Single edits to a nanobody modelled against a 2'-5' RNA ligase superfamily protein

Target, a 2'-5' RNA ligase superfamily protein from Alphaproteobacteria: MIDADPLILTLAFDEPTFARFDGERRRHFPEALNRIPAHATLFHHLPGDRERGVIEAITALARTVPPPEVAVTGLRFTGRGVAYALDSDALARFRARLAQEFAAHLTAQDRQGWRPHVTVQNKVSPDTARALHADLSAGFAPFRFTAPGTLLWRYRGGPWDAVARLPFGENT

Starting nanobody, numbered sequentially along the chain: QVQLQESGGGLVQPGGSLRLSCAASGDVFSIYTMGWYRQSPGKQRELVATISYNGRTRHVYSVKGRFTISRENAKNAWYLQMNSLKPEDTGVYYCHAISVFLYESWGQGTQVTVSS

In silico complex, binder last:
Amino acid sequence: MIDADPLILTLAFDEPTFARFDGERRRHFPEALNRIPAHATLFHHLPGDRERGVIEAITALARTVPPPEVAVTGLRFTGRGVAYALDSDALARFRARLAQEFAAHLTAQDRQGWRPHVTVQNKVSPDTARALHADLSAGFAPFRFTAPGTLLWRYRGGPWDAVARLPFGENT
Amino acid sequence: QVQLQESGGGLVQPGGSLRLSCAASGDVFSIYTMGWYRQSPGKQRELVATISYNGRTRHVYSVKGRFTISRENAKNAWYLQMNSLKPEDTGVYYCHAISVFLYESWGQGTQVTVSS
């Protein structure tokens, strides 16, 4: 039986960085609507009926890439929420190579320019989001983390099911 | 690495009840989703129920209203209360834990048999 529900690829955080982002998400994202942990998405919709091939392609490329350093550069007001902006040339190159590999299967959302981010608030009023953006921006200092790999999930209409942990290669 | 210990399986008549228990060992980060899977004779292992680190539960349709997953954070344990058991619920039940980083642990499995 082929499970055709779409696959989602996200960046893995190190433990302290996850704790920071997920703690803020639990605090600021409406509790009734907060169904998934803090995440940074590389692809929103990969072909679920090609799961084995998707895993193989990501695994093969990820083995050749040392864990990238990722900068957390600031806050973004998103209209009804707030997100942290991420920046990493190495991660962008990794994502771009996968986008070439998956080109025949990408949705419009995943073909457009990629601006990695971590949402800590969404689905609130714009005034609530502006207030949080101002508050977080006032206290923000840029920081960096090393991403150990990516995580693959299956979308189930709200919750995400775990599929695979896909580490980057070892540091040299 | 979290180690999992299961208990509570057995033989029961149709319409009866069982309570499965799973106890976890190792360091406790409140970042695991806990669950129960089952494998019926001649079928693939399938999800039965989960409870996320945030306390949210999910049950597959075939057990909804009959089975309830719950957990006891102080004991680092979770449970599957199985009511109104049917012969099709027969199988090996596995407890499962997976972290937000997708590190997995499985129990050894416990037999549940529903027959007259």

All structures, and all judgments of whether an edit strengthened, weakened or preserved binding, were computed rather than measured.

Trial 1. R56T, in CDR2, was predicted to leave binding about the same. The arginine had hydrogen-bonded to the backbone of target E31 and N34, whereas the shorter threonine made no lasting contact. Those bonds apparently contributed little, and the starting design remained the template.

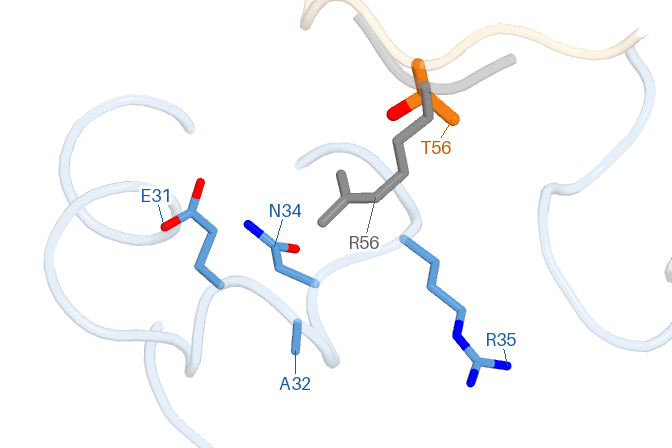
R56T near target E31, N34 and R35, with the old side chain in gray, the new one in orange and target residues in blue. The close-ups each come from a single predicted structure, whose polar contacts are dashed; only those that persist from model to model count as bonds in the text.

Trial 2. F101L, in CDR3, was predicted to improve binding and entered the template. Phenylalanine had rested against E15 and F18 of a target helix; leucine retained only E15, and the nanobody shifted. Binder Y32 gained contact with target P37 and W153, while binder Y53 lost P37 and its hydrogen bond to target D22. The smaller side chain may have allowed a better overall fit, even though binder D27 now approached the similarly charged E15.

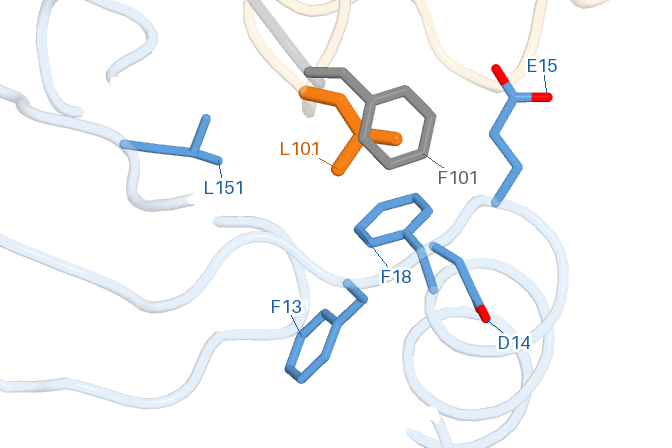
F101L beside target E15 and F18.

Trial 3. Y32I, in CDR1, was predicted to impair binding and was discarded. Tyrosine had lain against target P37, W153 and W160 and hydrogen-bonded to the W160 backbone. Isoleucine offers neither the ring nor the hydroxyl, but the variant could not be placed reliably, so its contacts were unknown.

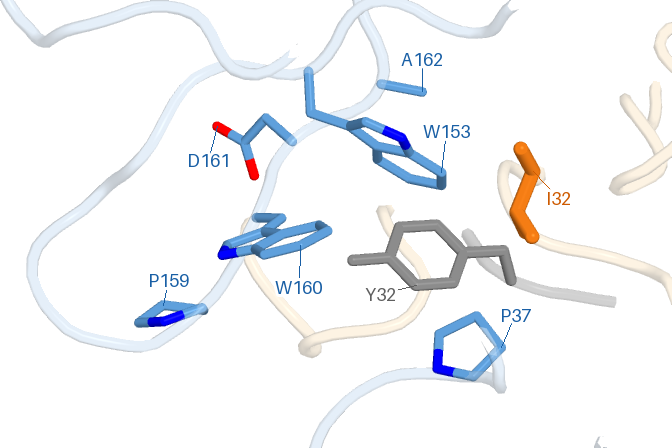
Y32I with target P37, W153 and W160.

Trial 4. With I98F, in CDR3, predicted binding improved, and the edit joined the template. Isoleucine had only grazed target A162, whereas phenylalanine spread across L151, W153, A162 and R165, probably covering this largely nonpolar strand surface more fully. The nanobody moved again: its F29 reached target E15, F18 and A19, while its V100 left P37 and its L102 left W153 and A162.

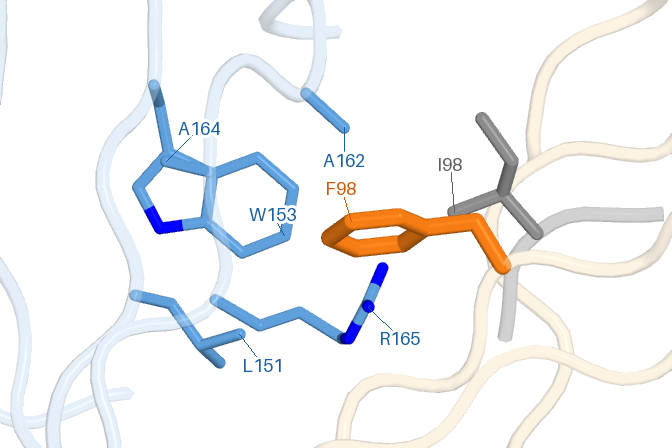
I98F against target L151, W153, A162 and R165.

Trial 5. R56Y made no appreciable difference to predicted binding and was not kept. In the template, binder R56 now touched target P159 and formed a salt bridge with D161. Tyrosine preserved the P159 contact and traded the bridge for a hydrogen bond to target R35, seemingly an even exchange.

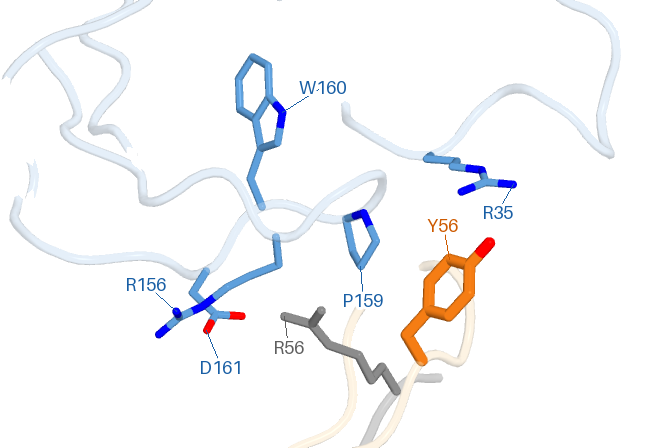
R56Y among target R35, P159 and D161.

Trial 6. F98V was predicted to impair binding, so phenylalanine stayed. Valine gave up the broad strand contact and merely brushed target A162. Binder V100 and L102 recovered their earlier contacts, while binder F29 lost target F18 and A19. Like the original isoleucine, valine appeared too small to cover this surface.

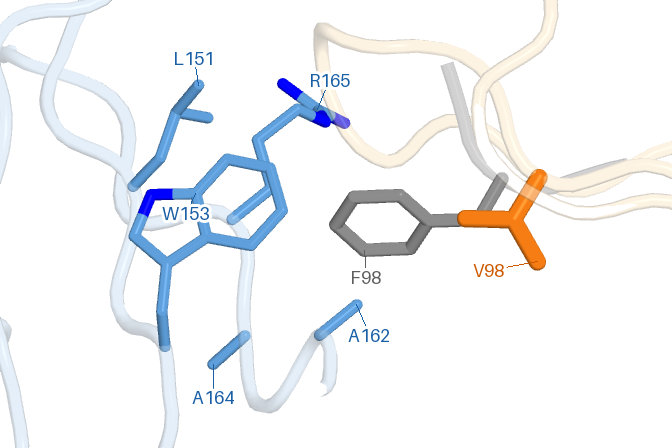
F98V facing target L151, W153, A162 and R165.

Trial 7. Y32D was predicted to impair binding severely and was dropped. Of the tyrosine's target partners, aspartate kept only W153, losing P37 and W160 along with the backbone hydrogen bond. Binder Y53 also lost target I36, and binder R56 drew near the likewise positive target R156. A short, charged side chain was probably a poor match for this ring-lined site.

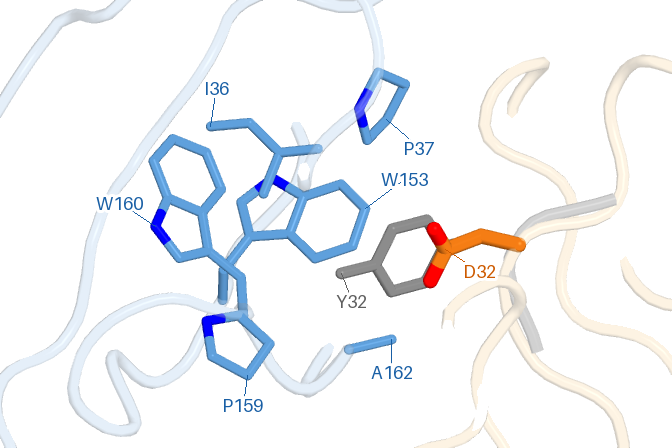
Y32D with target P37, W153 and W160.

Trial 8. For S99R, in CDR3, a large impairment of binding was predicted, and the template was unchanged. Serine had made only glancing contact with target R165, and the variant had no dependable binding orientation. Added bulk or positive charge may have been responsible, but the contacts did not establish a cause.

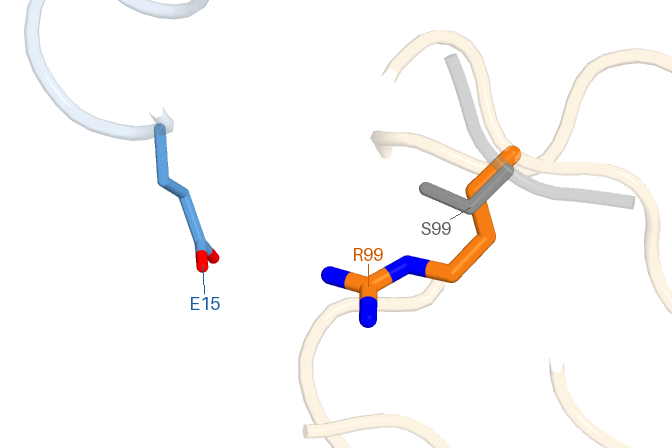
S99R shown with target E15.

Trial 9. L102R, also in CDR3, was predicted to impair binding greatly and was rejected. Leucine had nestled among target A12, P148, G149, L151 and R165. The arginine variant could not be positioned with confidence. Placing a positive charge in this mostly nonpolar hollow, beside R165, was plausibly costly.

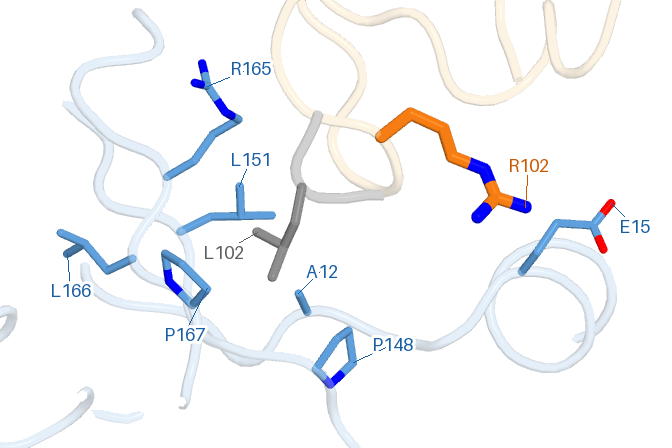
L102R, with the variant laid onto the earlier design's pose, near target A12, P148, L151 and R165.

Trial 10. Y32M was predicted to impair binding and was not carried forward. Methionine touched target W153 and A162 but lost P37, W160 and the backbone hydrogen bond. Binder R56 also left target P159 and approached R156. Together with isoleucine and aspartate, this suggested that the site needed tyrosine's ring, its hydroxyl or both; hydrophobicity alone did not seem sufficient.

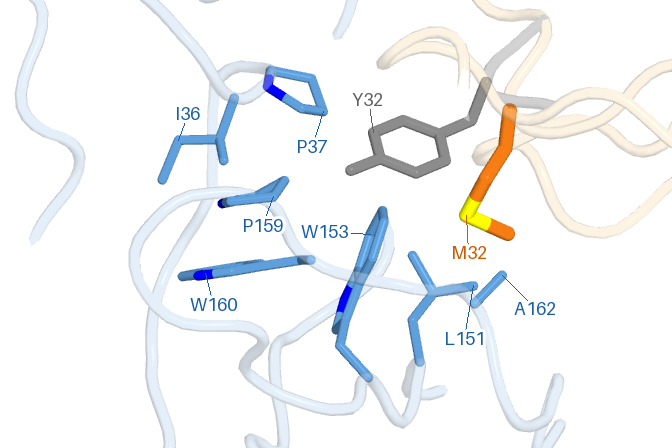
Y32M among target P37, W153, W160 and A162.

Trial 11. Predicted binding was essentially preserved by R56Q, and the template kept its arginine. Glutamine stayed against target P159 without the salt bridge to D161, again suggesting that the bridge was dispensable in this template.

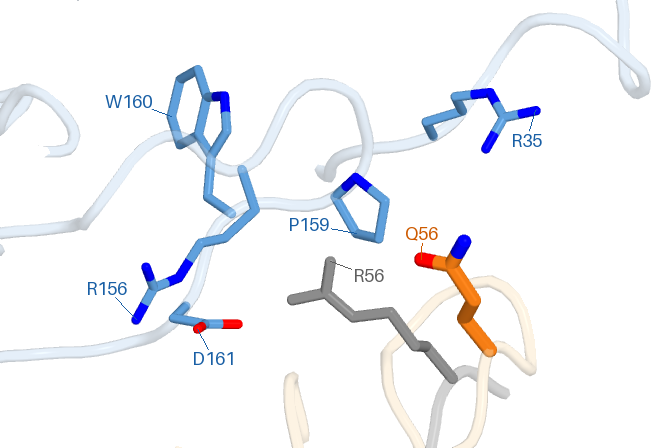
R56Q beside target P159 and D161.

Trial 12. S52D, in CDR2, was predicted to improve binding and was adopted. Serine had scarcely reached target P159, and aspartate lay near target D161, a pairing of like charges that did not explain the gain. The benefit may have been indirect: binder R56 acquired a hydrogen bond to the target W160 backbone, and binder V100 reached target L151. The aspartate might have helped orient the nearby arginine.

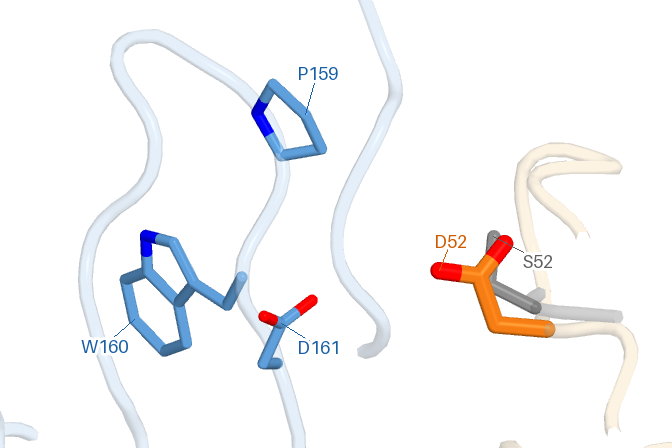
S52D near target P159, W160 and D161.

Trial 13. R56Y, applied to the D52 template, was predicted to impair binding and was set aside. Arginine had engaged target P159, the W160 backbone and D161, whereas tyrosine held no persistent contact. The same edit had been neutral in trial 5, so the arginine's value appeared to depend on binder D52, perhaps because it offset the negative charge gathered near D161.

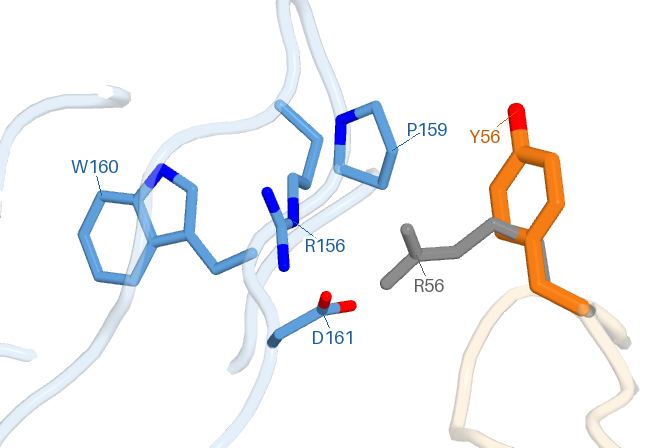
R56Y with target P159, W160 and D161.

Trial 14. F29S, in CDR1, left predicted binding much as it was and did not enter the template. Phenylalanine had leaned on target F18 and A19, while serine only skimmed F18, D22 and R26. Binder S30 came against F18 and may have compensated, so the ring at position 29 seemed inessential.

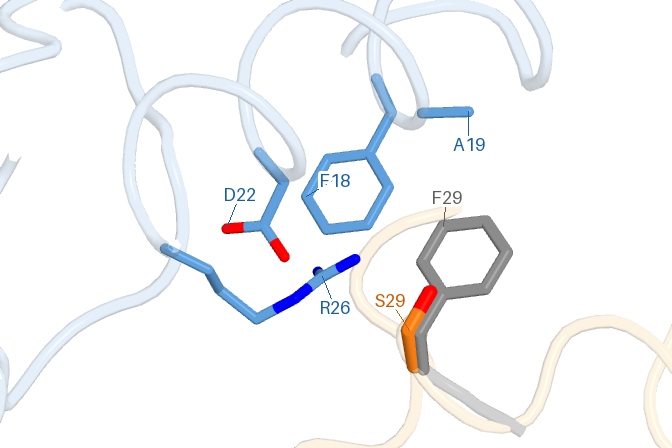
F29S alongside target F18, A19, D22 and R26.

Trial 15. L102M was predicted to impair binding sharply, and leucine was retained. Methionine abandoned target A12, P148 and G149 and lay along L151, W153, A162, A164 and R165, as leucine had in the starting design. The nanobody shifted, restoring the hydrogen bond from its Y53 to target D22 but pulling its Y32 off P37 and W153. Leucine's branched shape, beyond its nonpolar character, probably helped hold the favored orientation.

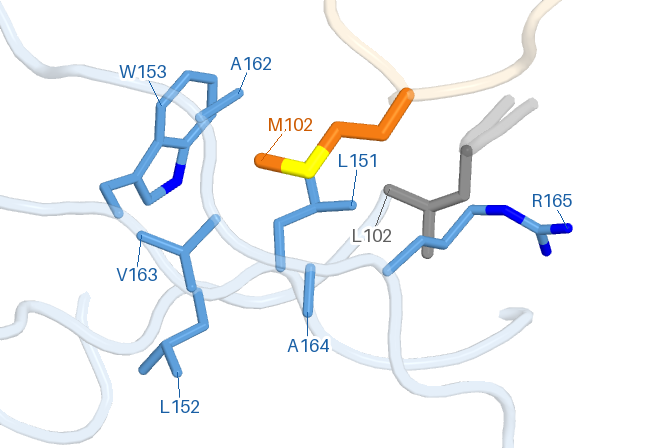
L102M, with the old binder laid onto the new pose, near target L151, W153, A162 and R165.

Trial 16. E104Q, in CDR3, was predicted to be about neutral for binding and was not taken up. Glutamine stayed against target R165 and replaced the salt bridge with a hydrogen bond, while binder V100 lost target L151. A neutral polar partner appeared adequate for R165.

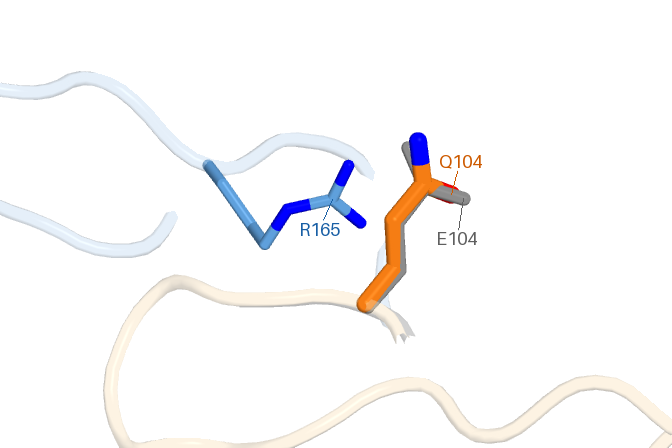
E104Q next to target R165.

The best design was the template from trial 12, carrying S52D/I98F/F101L. It had a confidently modelled interface and was predicted to bind far better than the starting nanobody.

Final sequence: QVQLQESGGGLVQPGGSLRLSCAASGDVFSIYTMGWYRQSPGKQRELVATIDYNGRTRHVYSVKGRFTISRENAKNAWYLQMNSLKPEDTGVYYCHAFSVLLYESWGQGTQVTVSS

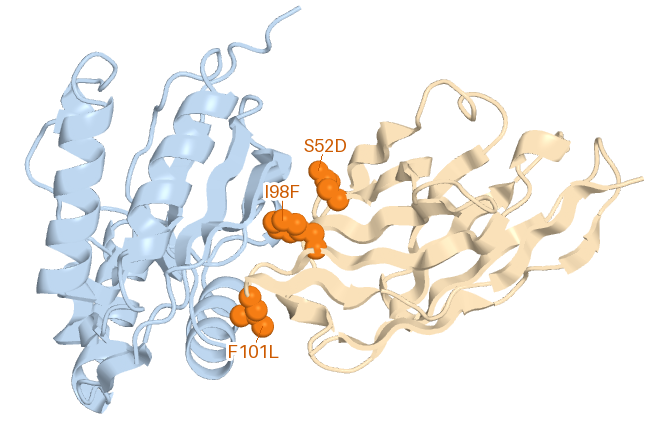
The final complex, with the target in pale blue, the binder in pale orange and side chains that differ from the start as orange spheres.

Against this target, the predictions favored well-fitted nonpolar and aromatic side chains over the strands and adjoining loops. The interface rested on tyrosine at binder position 32, contacting target P37, W153 and W160; phenylalanine at 98, covering L151, A162 and R165; and leucine at 102, seated among A12, P148, G149 and L151. At 101, beside the target helix, leucine was preferred to phenylalanine. Binder Y53, N54 and V100 also contacted the target but were never varied.

In CDR2, the predictions favored aspartate at 52 together with arginine at 56, which bound target D161 and the W160 backbone in the model. Without D52, position 56 was permissive. Position 29 tolerated serine, and 104 tolerated glutamine. The predictions argued against isoleucine, methionine or aspartate at 32, smaller branched residues at 98, arginine at 99, arginine or methionine at 102, and tyrosine at 56 once D52 was present.